# A nanobody interface on Toxin YoeB

A tryptophan on one strand of the bacterial Toxin YoeB distinguishes the site considered here, along with nearby loops bearing both nonpolar and charged side chains. The binder is a nanobody (VHH) of 126 residues. Nothing here is measured: all structures and outcomes are computational predictions.

Target sequence: MKLIFSEQSWSDYLYWQQIDKKIIKRINELIKDIKRTPFSGIGKPEPLKHNLAGFWSRRITDEHRLIYRITDSAIEIASCRYHY

Starting nanobody: EVQLVESGGGLVQPGGSLRLSCAASGFTFSNYNMYWVRQAPGKGLEWVATILGKSKRKYYVDSVKGRFTISRDNAKKSLYLQMNSLRAEDTAVYYCARDYDGDDGSDPDDDFGFYRGQGTLVTVSS

This is the structural model for those sequences.
């Protein structure tokens, strides 16, 4: 299964690489756990509503979420900065 | 209107089996991932299983792997959960669920962002 970053999520990821290495480490842990178990696990996974229906959220911090979707071929990372 | 109607629950002894069904209407069923979620007495909602709409790839919570099988029939707009080797801790109301995109004029606050039906009660007791 491929891992795909959107332009937004790649920009978020690069931001964290420069600003806070602990946040990058947390994001990497969350992605590893999504690969193992996409709908349960660390970070309080929960489905999103409305314009983000089909996407799931895991907590990076109180302020930041990892937003992702599972498709047939990929784990798609939509964003990893800010809160919905 | 999106409608999800669960059936097949009942009273069963530990080690027994049940097959849950869910009839879906009001949306293009094959376009949506479908879920079973459950709520034990006095507890919050727990995700149980997912089946993807196109590939029909299946995912399960660890506590039910090897015992439960999710399936779907896109032509009949139906979702199923075959439950084998049932245990007392599987006692819950089981809900058929779909992602909530807000088209039916209701907002199911705090339901894991799901449309869900009324549920079907499964009681596992000796």
């Amino acid at each position: 299964m491929k891992l795909i970053f959107s332009e937004q999520s790649w920009s978020d990821y690069l931001y964290w690489q420069q600003i806070d290495k602990k946040i990058i480490k947390r994001i990497n842990e969350l992605i590893k756990d999504i690969k193992r178990t996409p709908f349960s696990g660390i970070g309080k996974p929960e489905p999103l509503k409305h314009n983000l229906a089909g996407f799931w959220s895991r907590r990076i911090t109180d302020e930041h979420r990892l937003i992702y979707r599972i498709t047939d071929s990929a784990i798609e990372i939509a964003s990893c900065r800010y809160h919905y | 209107e999106v409608q999800l109607v669960e059936s097949g629950g009942g009273l069963v002894q530990p080690g027994g089996s049940l097959r849950l069904s869910c009839a879906a209407s009001g949306f293009t069923f094959s376009n949506y991932n479908m879920y079973w979620v459950r709520q034990a007495p006095g507890k919050g909602l727990e995700w149980v299983a997912t089946i993807l709409g196109k590939s029909k790839r299946k995912y399960y919570v660890d506590s039910v792997k090897g015992r439960f099988t999710i399936s779907r029939d896109n032509a009949k707009k139906s979702l199923y959960l075959q439950m084998n080797s049932l245990r007392a801790e599987d006692t819950a109301v089981y809900y058929c669920a779909r992602d909530y995109d807000g088209d039916d004029g209701s907002d199911p606050d705090d339901d894991f962002g799901f449309y869900r039906g009324q549920g079907t009660l499964v009681t596992v007791s000796s």

Numbering runs sequentially along each chain, without an antibody scheme. In the starting model, binder Y35 (CDR1) and F114 (CDR3) rest against the target tryptophan, W56. Binder W47, T50 and Y59 gather around target F39, while binder D107 and D109 form salt bridges with target K49. Each step adds substitutions to the best design so far, called the reference, and is compared with it.

## CDR3 beside target P47, H50 and W56

Step 1, variant D110E/F114R, gives a large loss in predicted affinity. In the reference, binder F114 lies against target P47 and W56, and binder D110 only grazes target K49. The variant cannot be placed reliably. A charged arginine plausibly suits those nonpolar rings poorly, although its effect cannot be separated from that of D110E. The starting design remains the reference.

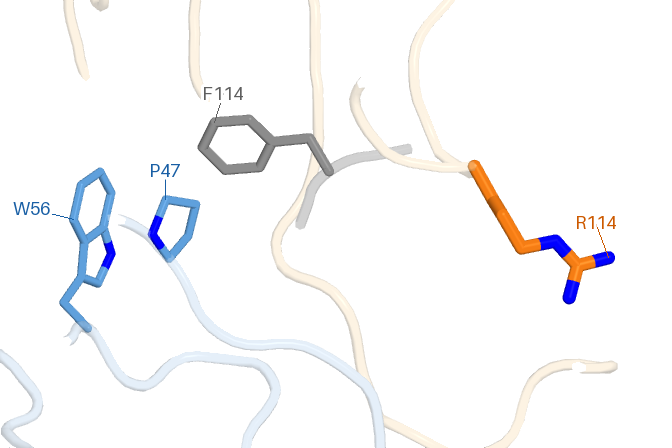
F114R near target P47 and W56, with the variant laid onto the earlier pose (old side chain gray, new one orange, target residues blue). These views use one predicted model apiece and draw its polar contacts as dashes; the description keeps to bonds found in a majority of the models.

Step 2 assesses G105D/S106D; the binder is predicted to outperform the reference. Neither CDR3 position holds a steady target contact before or after, but binder G102 gains a backbone hydrogen bond to target H50. The aspartates may adjust the loop or complement the charge of target K49. Both are carried forward.

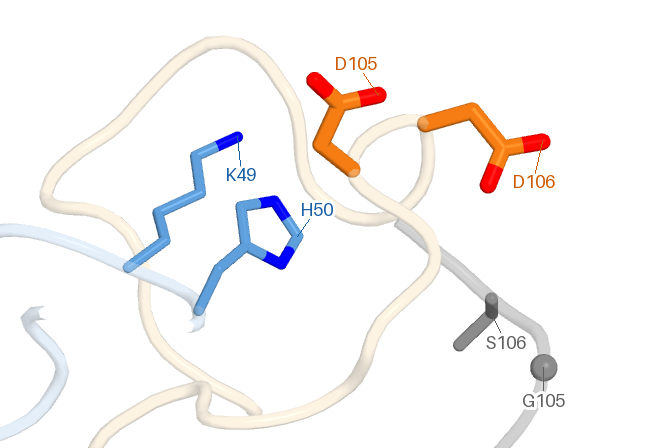
G105D and S106D with target K49 and H50, the old binder laid onto the new pose.

## Binder contacts around target A53, G54 and F39

In step 3, the D99E/G102P/D105P variant is predicted to perform far worse than the reference. Binder D99 meets target A53 and G54, whereas E99 meets only G54. Binder P102 loses the backbone hydrogen bond to target H50, and position 105 still has no steady contact. Binder N33 and L52 gain contacts around target I70, but binder Y35, Y59 and Y100 lose theirs with target W56, I70 and K49, respectively. The prolines may restrict CDR3 unfavorably. None of the substitutions is kept.

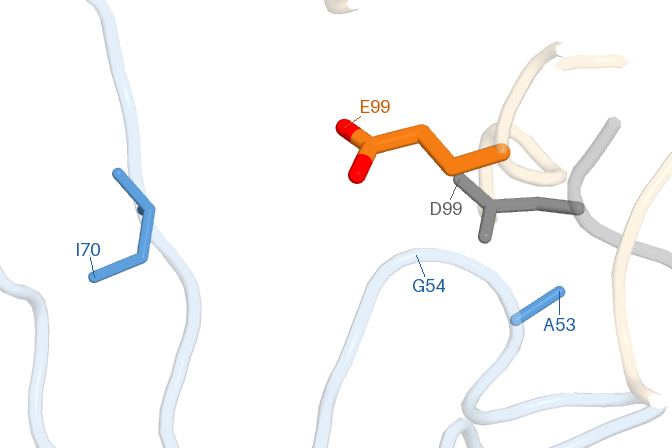
D99E with target A53, G54 and I70.

Step 4 concerns Y59F/D99A/D104S: predicted binding worsens sharply. Binder Y59 in CDR2 covers target P38, F39 and I70 in the reference, and binder D104 brushes target H50. The variant removes the tyrosine hydroxyl and the carboxylates at 99 and 104. Lost polar interactions may matter, but without a dependable pose the cause is unresolved. The reference stands.

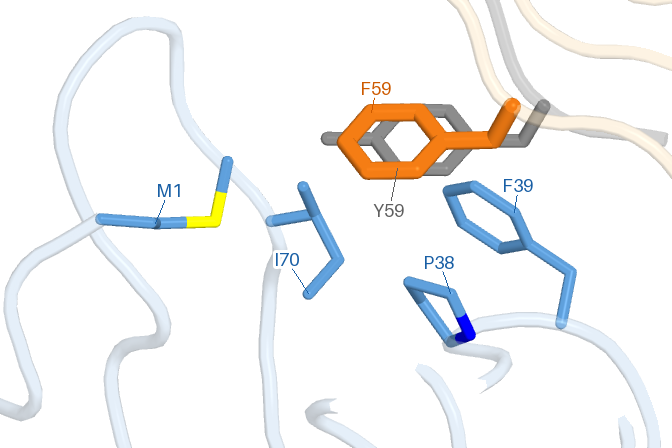
Y59F with target M1, P38, F39 and I70.

Step 5, variant D99F/D105S, brings a large drop in predicted affinity. A bulky ring replaces the binder aspartate beside target A53 and G54, and the noncontacting binder position 105 loses its charge. No convincing binding arrangement emerges. Crowding or the reduced negative charge of CDR3 could contribute, and the pair is discarded.

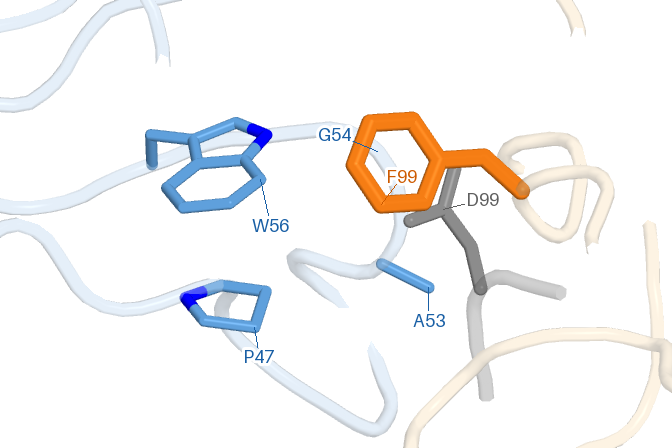
D99F with target P47, A53, G54 and W56.

## The target loop from P47 to H50

Step 6 tests Y35L/L52I/Y100K; the binder is predicted to fall far short of the reference. Beforehand, binder Y35 contacts target F39 and W56, and binder L52 skims target I70 through D72. Binder Y100 lies along target K49 and H50, with a hydrogen bond between its backbone and that of H50. The variant's placement is uncertain. Losing aromatic surface and putting a lysine beside target K49 are both plausible costs, and the set is dropped.

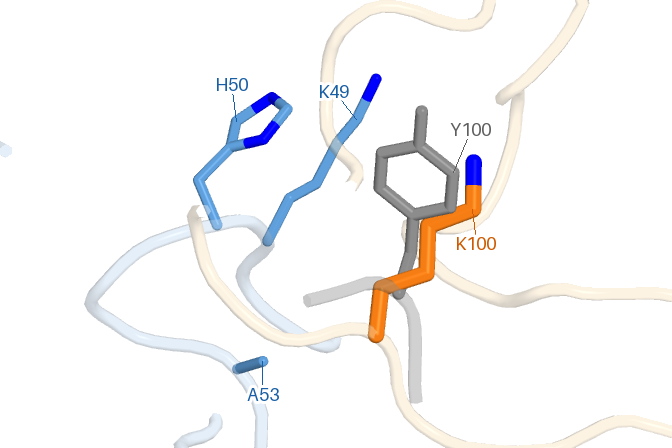
Y100K with target K49, H50 and A53, the variant laid onto the earlier pose.

In step 7, the D99G/D109I/G113F variant fares far worse than the reference in the prediction. It removes the binder side chain next to target A53 and G54, neutralizes binder D109, which by now has no steady contact, and enlarges a binder glycine that lightly touches target P47, L48 and K49. The model settles on no clear pose. Lost charge or added bulk may disturb CDR3, and the reference is unchanged.

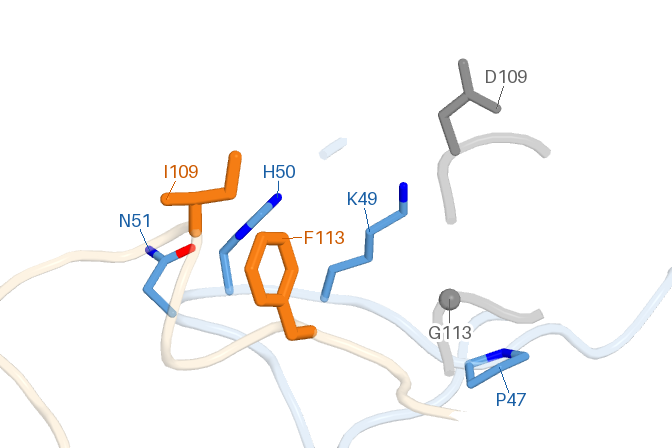
G113F and D109I with target P47, K49, H50 and N51, the variant laid onto the earlier pose.

Step 8 turns to R57K/Y100P: modelled binding weakens greatly. Binder R57 contacts target M1 in the reference, and lysine preserves its charge. Proline at binder position 100 removes both the ring beside target K49 and the backbone amide hydrogen, which could upset pairing with target H50. The variant has no reliable pose to confirm this, and neither substitution is retained.

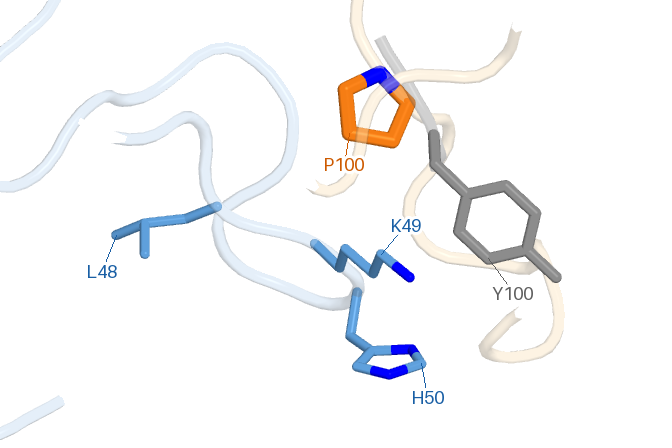
Y100P with target L48, K49 and H50.

Step 9, variant K56G/F112Y/F114L, yields a gain in predicted affinity. Binder position 56 in CDR2 has no steady target contact in either form. Binder Y112 and L114 both preserve packing against target P47, although the leucine no longer reaches target W56. An aromatic ring at 114 thus seems dispensable when a nonpolar side chain remains, but the contacts do not explain the gain. All three substitutions enter the reference.

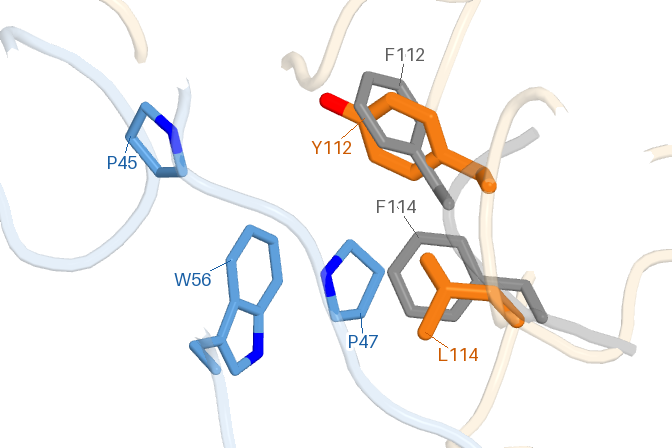
F114L and F112Y with target P45, P47 and W56.

## The charged target residues D72 and K49

Step 10 assesses L52I/D104F; the binder is predicted to underperform the reference. Binder I52 packs against target D72, where leucine only skims I70, T71 and D72. Binder F104 loses the aspartate's faint contact with target H50. Trading a charge for a ring without a target partner may outweigh the closer CDR2 contact, though either change could be responsible. Both are set aside.

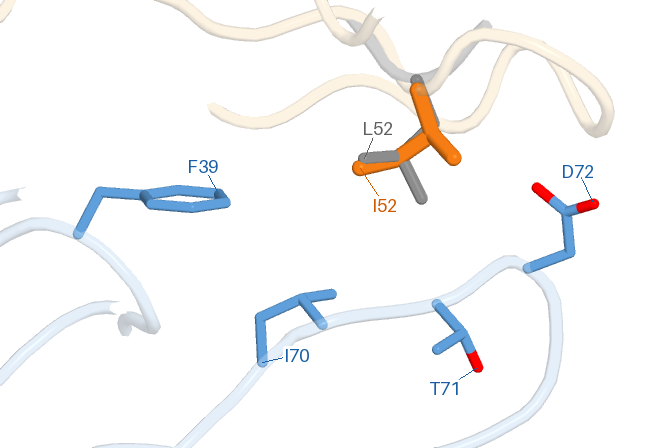
L52I with target F39, I70, T71 and D72.

In step 11, the D99N/G113D variant is expected to bind far less well than the reference. Binder D113 packs against target K49 and forms a salt bridge with it, where glycine hardly makes contact. However, binder N99 keeps target G54 without A53, and binder Y100 loses its backbone pairing with target H50. The new salt bridge apparently fails to offset a shifted loop or the lost charge at 99. The reference stays.

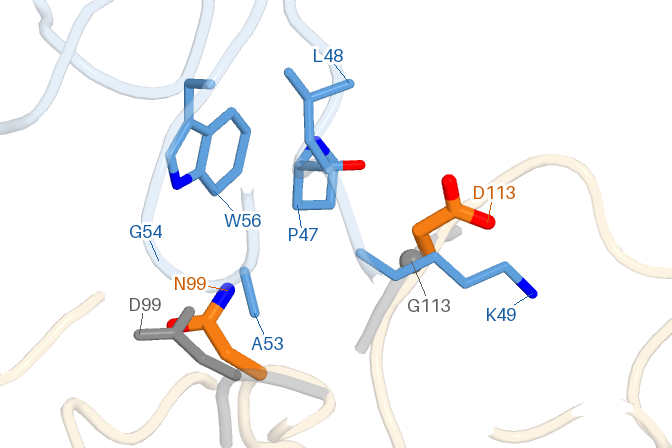
G113D and D99N with target P47, K49, A53, G54 and W56.

Step 12 concerns D107S/D110E/Y112F: predicted binding worsens. The salt bridge to target K49 passes from binder D107 to E110, leaving S107 without a steady contact. Binder F112 still rests on target P47. The relocated bridge may be a poorer substitute, or the tyrosine hydroxyl may matter in a way the contacts do not show. These changes are not kept.

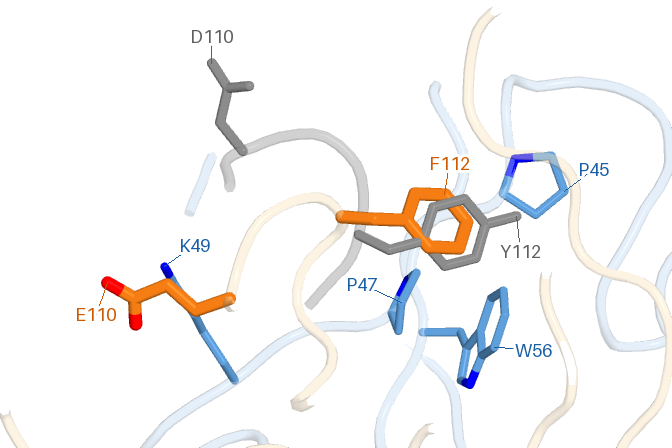
Y112F and D110E with target P45, P47, K49 and W56.

## CDR1 and CDR2 across target W56, I70 and D72

Step 13, variant G53P/D99E, produces a gain in predicted affinity. Binder P53 packs against target D72, where glycine has no steady contact, and binder E99 keeps target G54 while leaving A53. Binder N33 gains a hydrogen bond to the target I70 backbone, binder Y35 gains one to target W56, and binder L52 settles against target D72. Lost are the packing of binder Y59 on target I70, the bridge from binder D62 to target R36, and the backbone pairing of binder Y100 with target H50.

Proline may hold CDR2 in a suitable shape. D99E also appears in the unfavorable step 3, so the accompanying changes evidently matter. Both substitutions are carried forward.

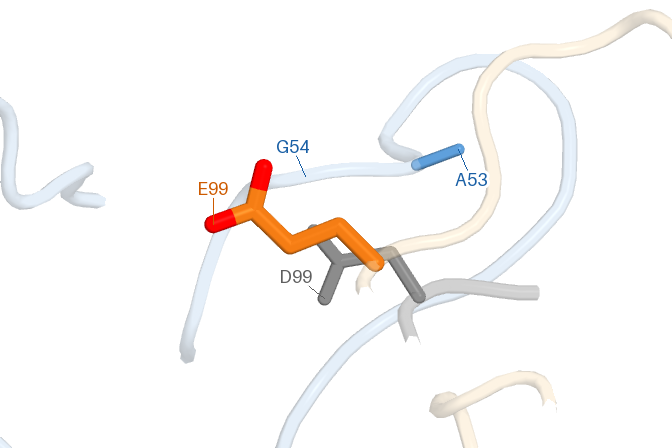
D99E with target A53 and G54.

Step 14 tests L52R/D107W/D110K; the binder is predicted to trail the reference by a wide margin. Binder L52 sits against target I70 and D72 in the reference, while binder D107 and D110 engage target K49 through hydrogen bonds involving backbone atoms. The variant has no trustworthy placement. Arginine may fit poorly beside target I70, and a less acidic CDR3 may complement the target lysine less well. The set is rejected.

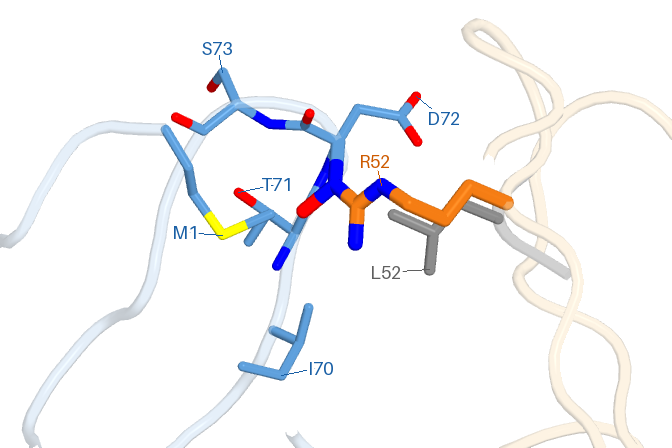
L52R with target M1, I70, T71 and D72.

In step 15, the Y35H/R57W/Y112L variant is computed to perform far worse than the reference. Binder H35 retains target F39 but loses the tyrosine's packing and hydrogen bond with target W56, which now bonds to binder E99. Binder W57 and L112 keep their respective contacts with target M1 and P47, while binder K65 approaches the like-charged target R36. The shorter reach at 35 is a plausible cost, though it is not isolated. The reference is retained.

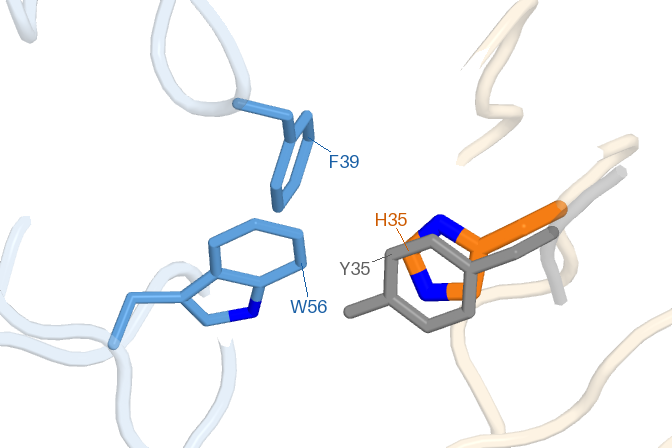
Y35H with target F39 and W56.

Step 16 examines N33F/E99D/D111G: predicted binding deteriorates sharply. Binder F33 touches target I70 but cannot supply the asparagine's hydrogen bond. Binder D99 still meets target G54, and binder G111 loses a marginal contact with target K49. Binder Y35 gives up its packing on target F39 and its bond to W56, and binder L52 leaves target I70. Binder W47 reaches target W56, and the links to target R36 and H50 lost in step 13 return, apparently without compensating. The variant is not adopted.

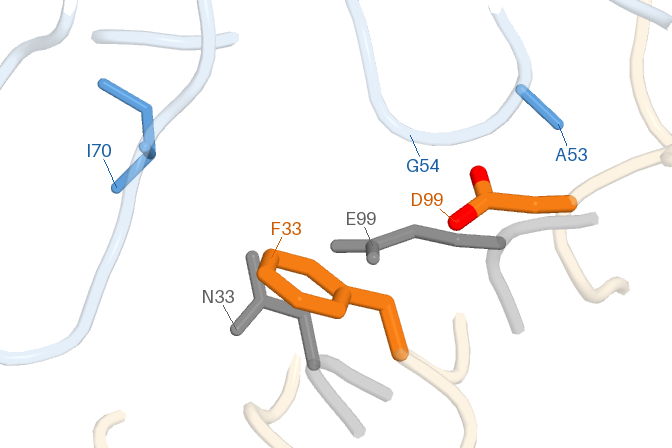
E99D and N33F with target A53, G54 and I70.

## The assembled interface

The best design is that of step 13, carrying G53P, K56G, D99E, G105D, S106D, F112Y and F114L. It is predicted to bind far better than the starting nanobody, with a confidently modelled interface.

Final nanobody: EVQLVESGGGLVQPGGSLRLSCAASGFTFSNYNMYWVRQAPGKGLEWVATILPKSGRKYYVDSVKGRFTISRDNAKKSLYLQMNSLRAEDTAVYYCAREYDGDDDDDPDDDYGLYRGQGTLVTVSS

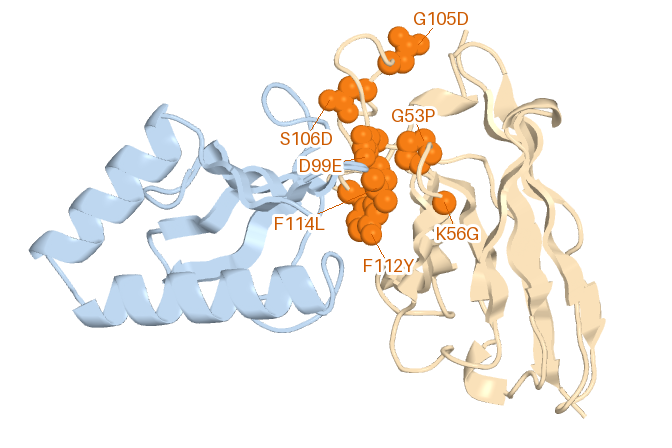
The whole final complex, with the target pale blue, the binder pale orange and side chains that differ from the start as orange spheres.

Because every step combines substitutions, preferences at individual positions remain inferences. The predictions favor aromatic coverage of target F39 by binder Y35, W47 and Y59, with Y35 also packing against and hydrogen bonding to target W56. Along target I70 to D72, they favor a polar donor at binder position 33, nonpolar L52 and P53, and hydrogen bonds from binder K54 and S55.

In CDR3, they favor an acidic side chain at 99 beside target G54, a tyrosine at 100 against target K49, and nonpolar surface at 112 and 114 over target P47. They also favor an acidic loop around target K49 and H50: in the final model, binder D106 supplies the salt bridge, supported by hydrogen bonds involving D107 and D110. The combinations they disfavor include those that strip negative charge from CDR3, introduce prolines into it, place positive charge at binder positions 52, 100 or 114, or replace binder Y35 with a shorter side chain.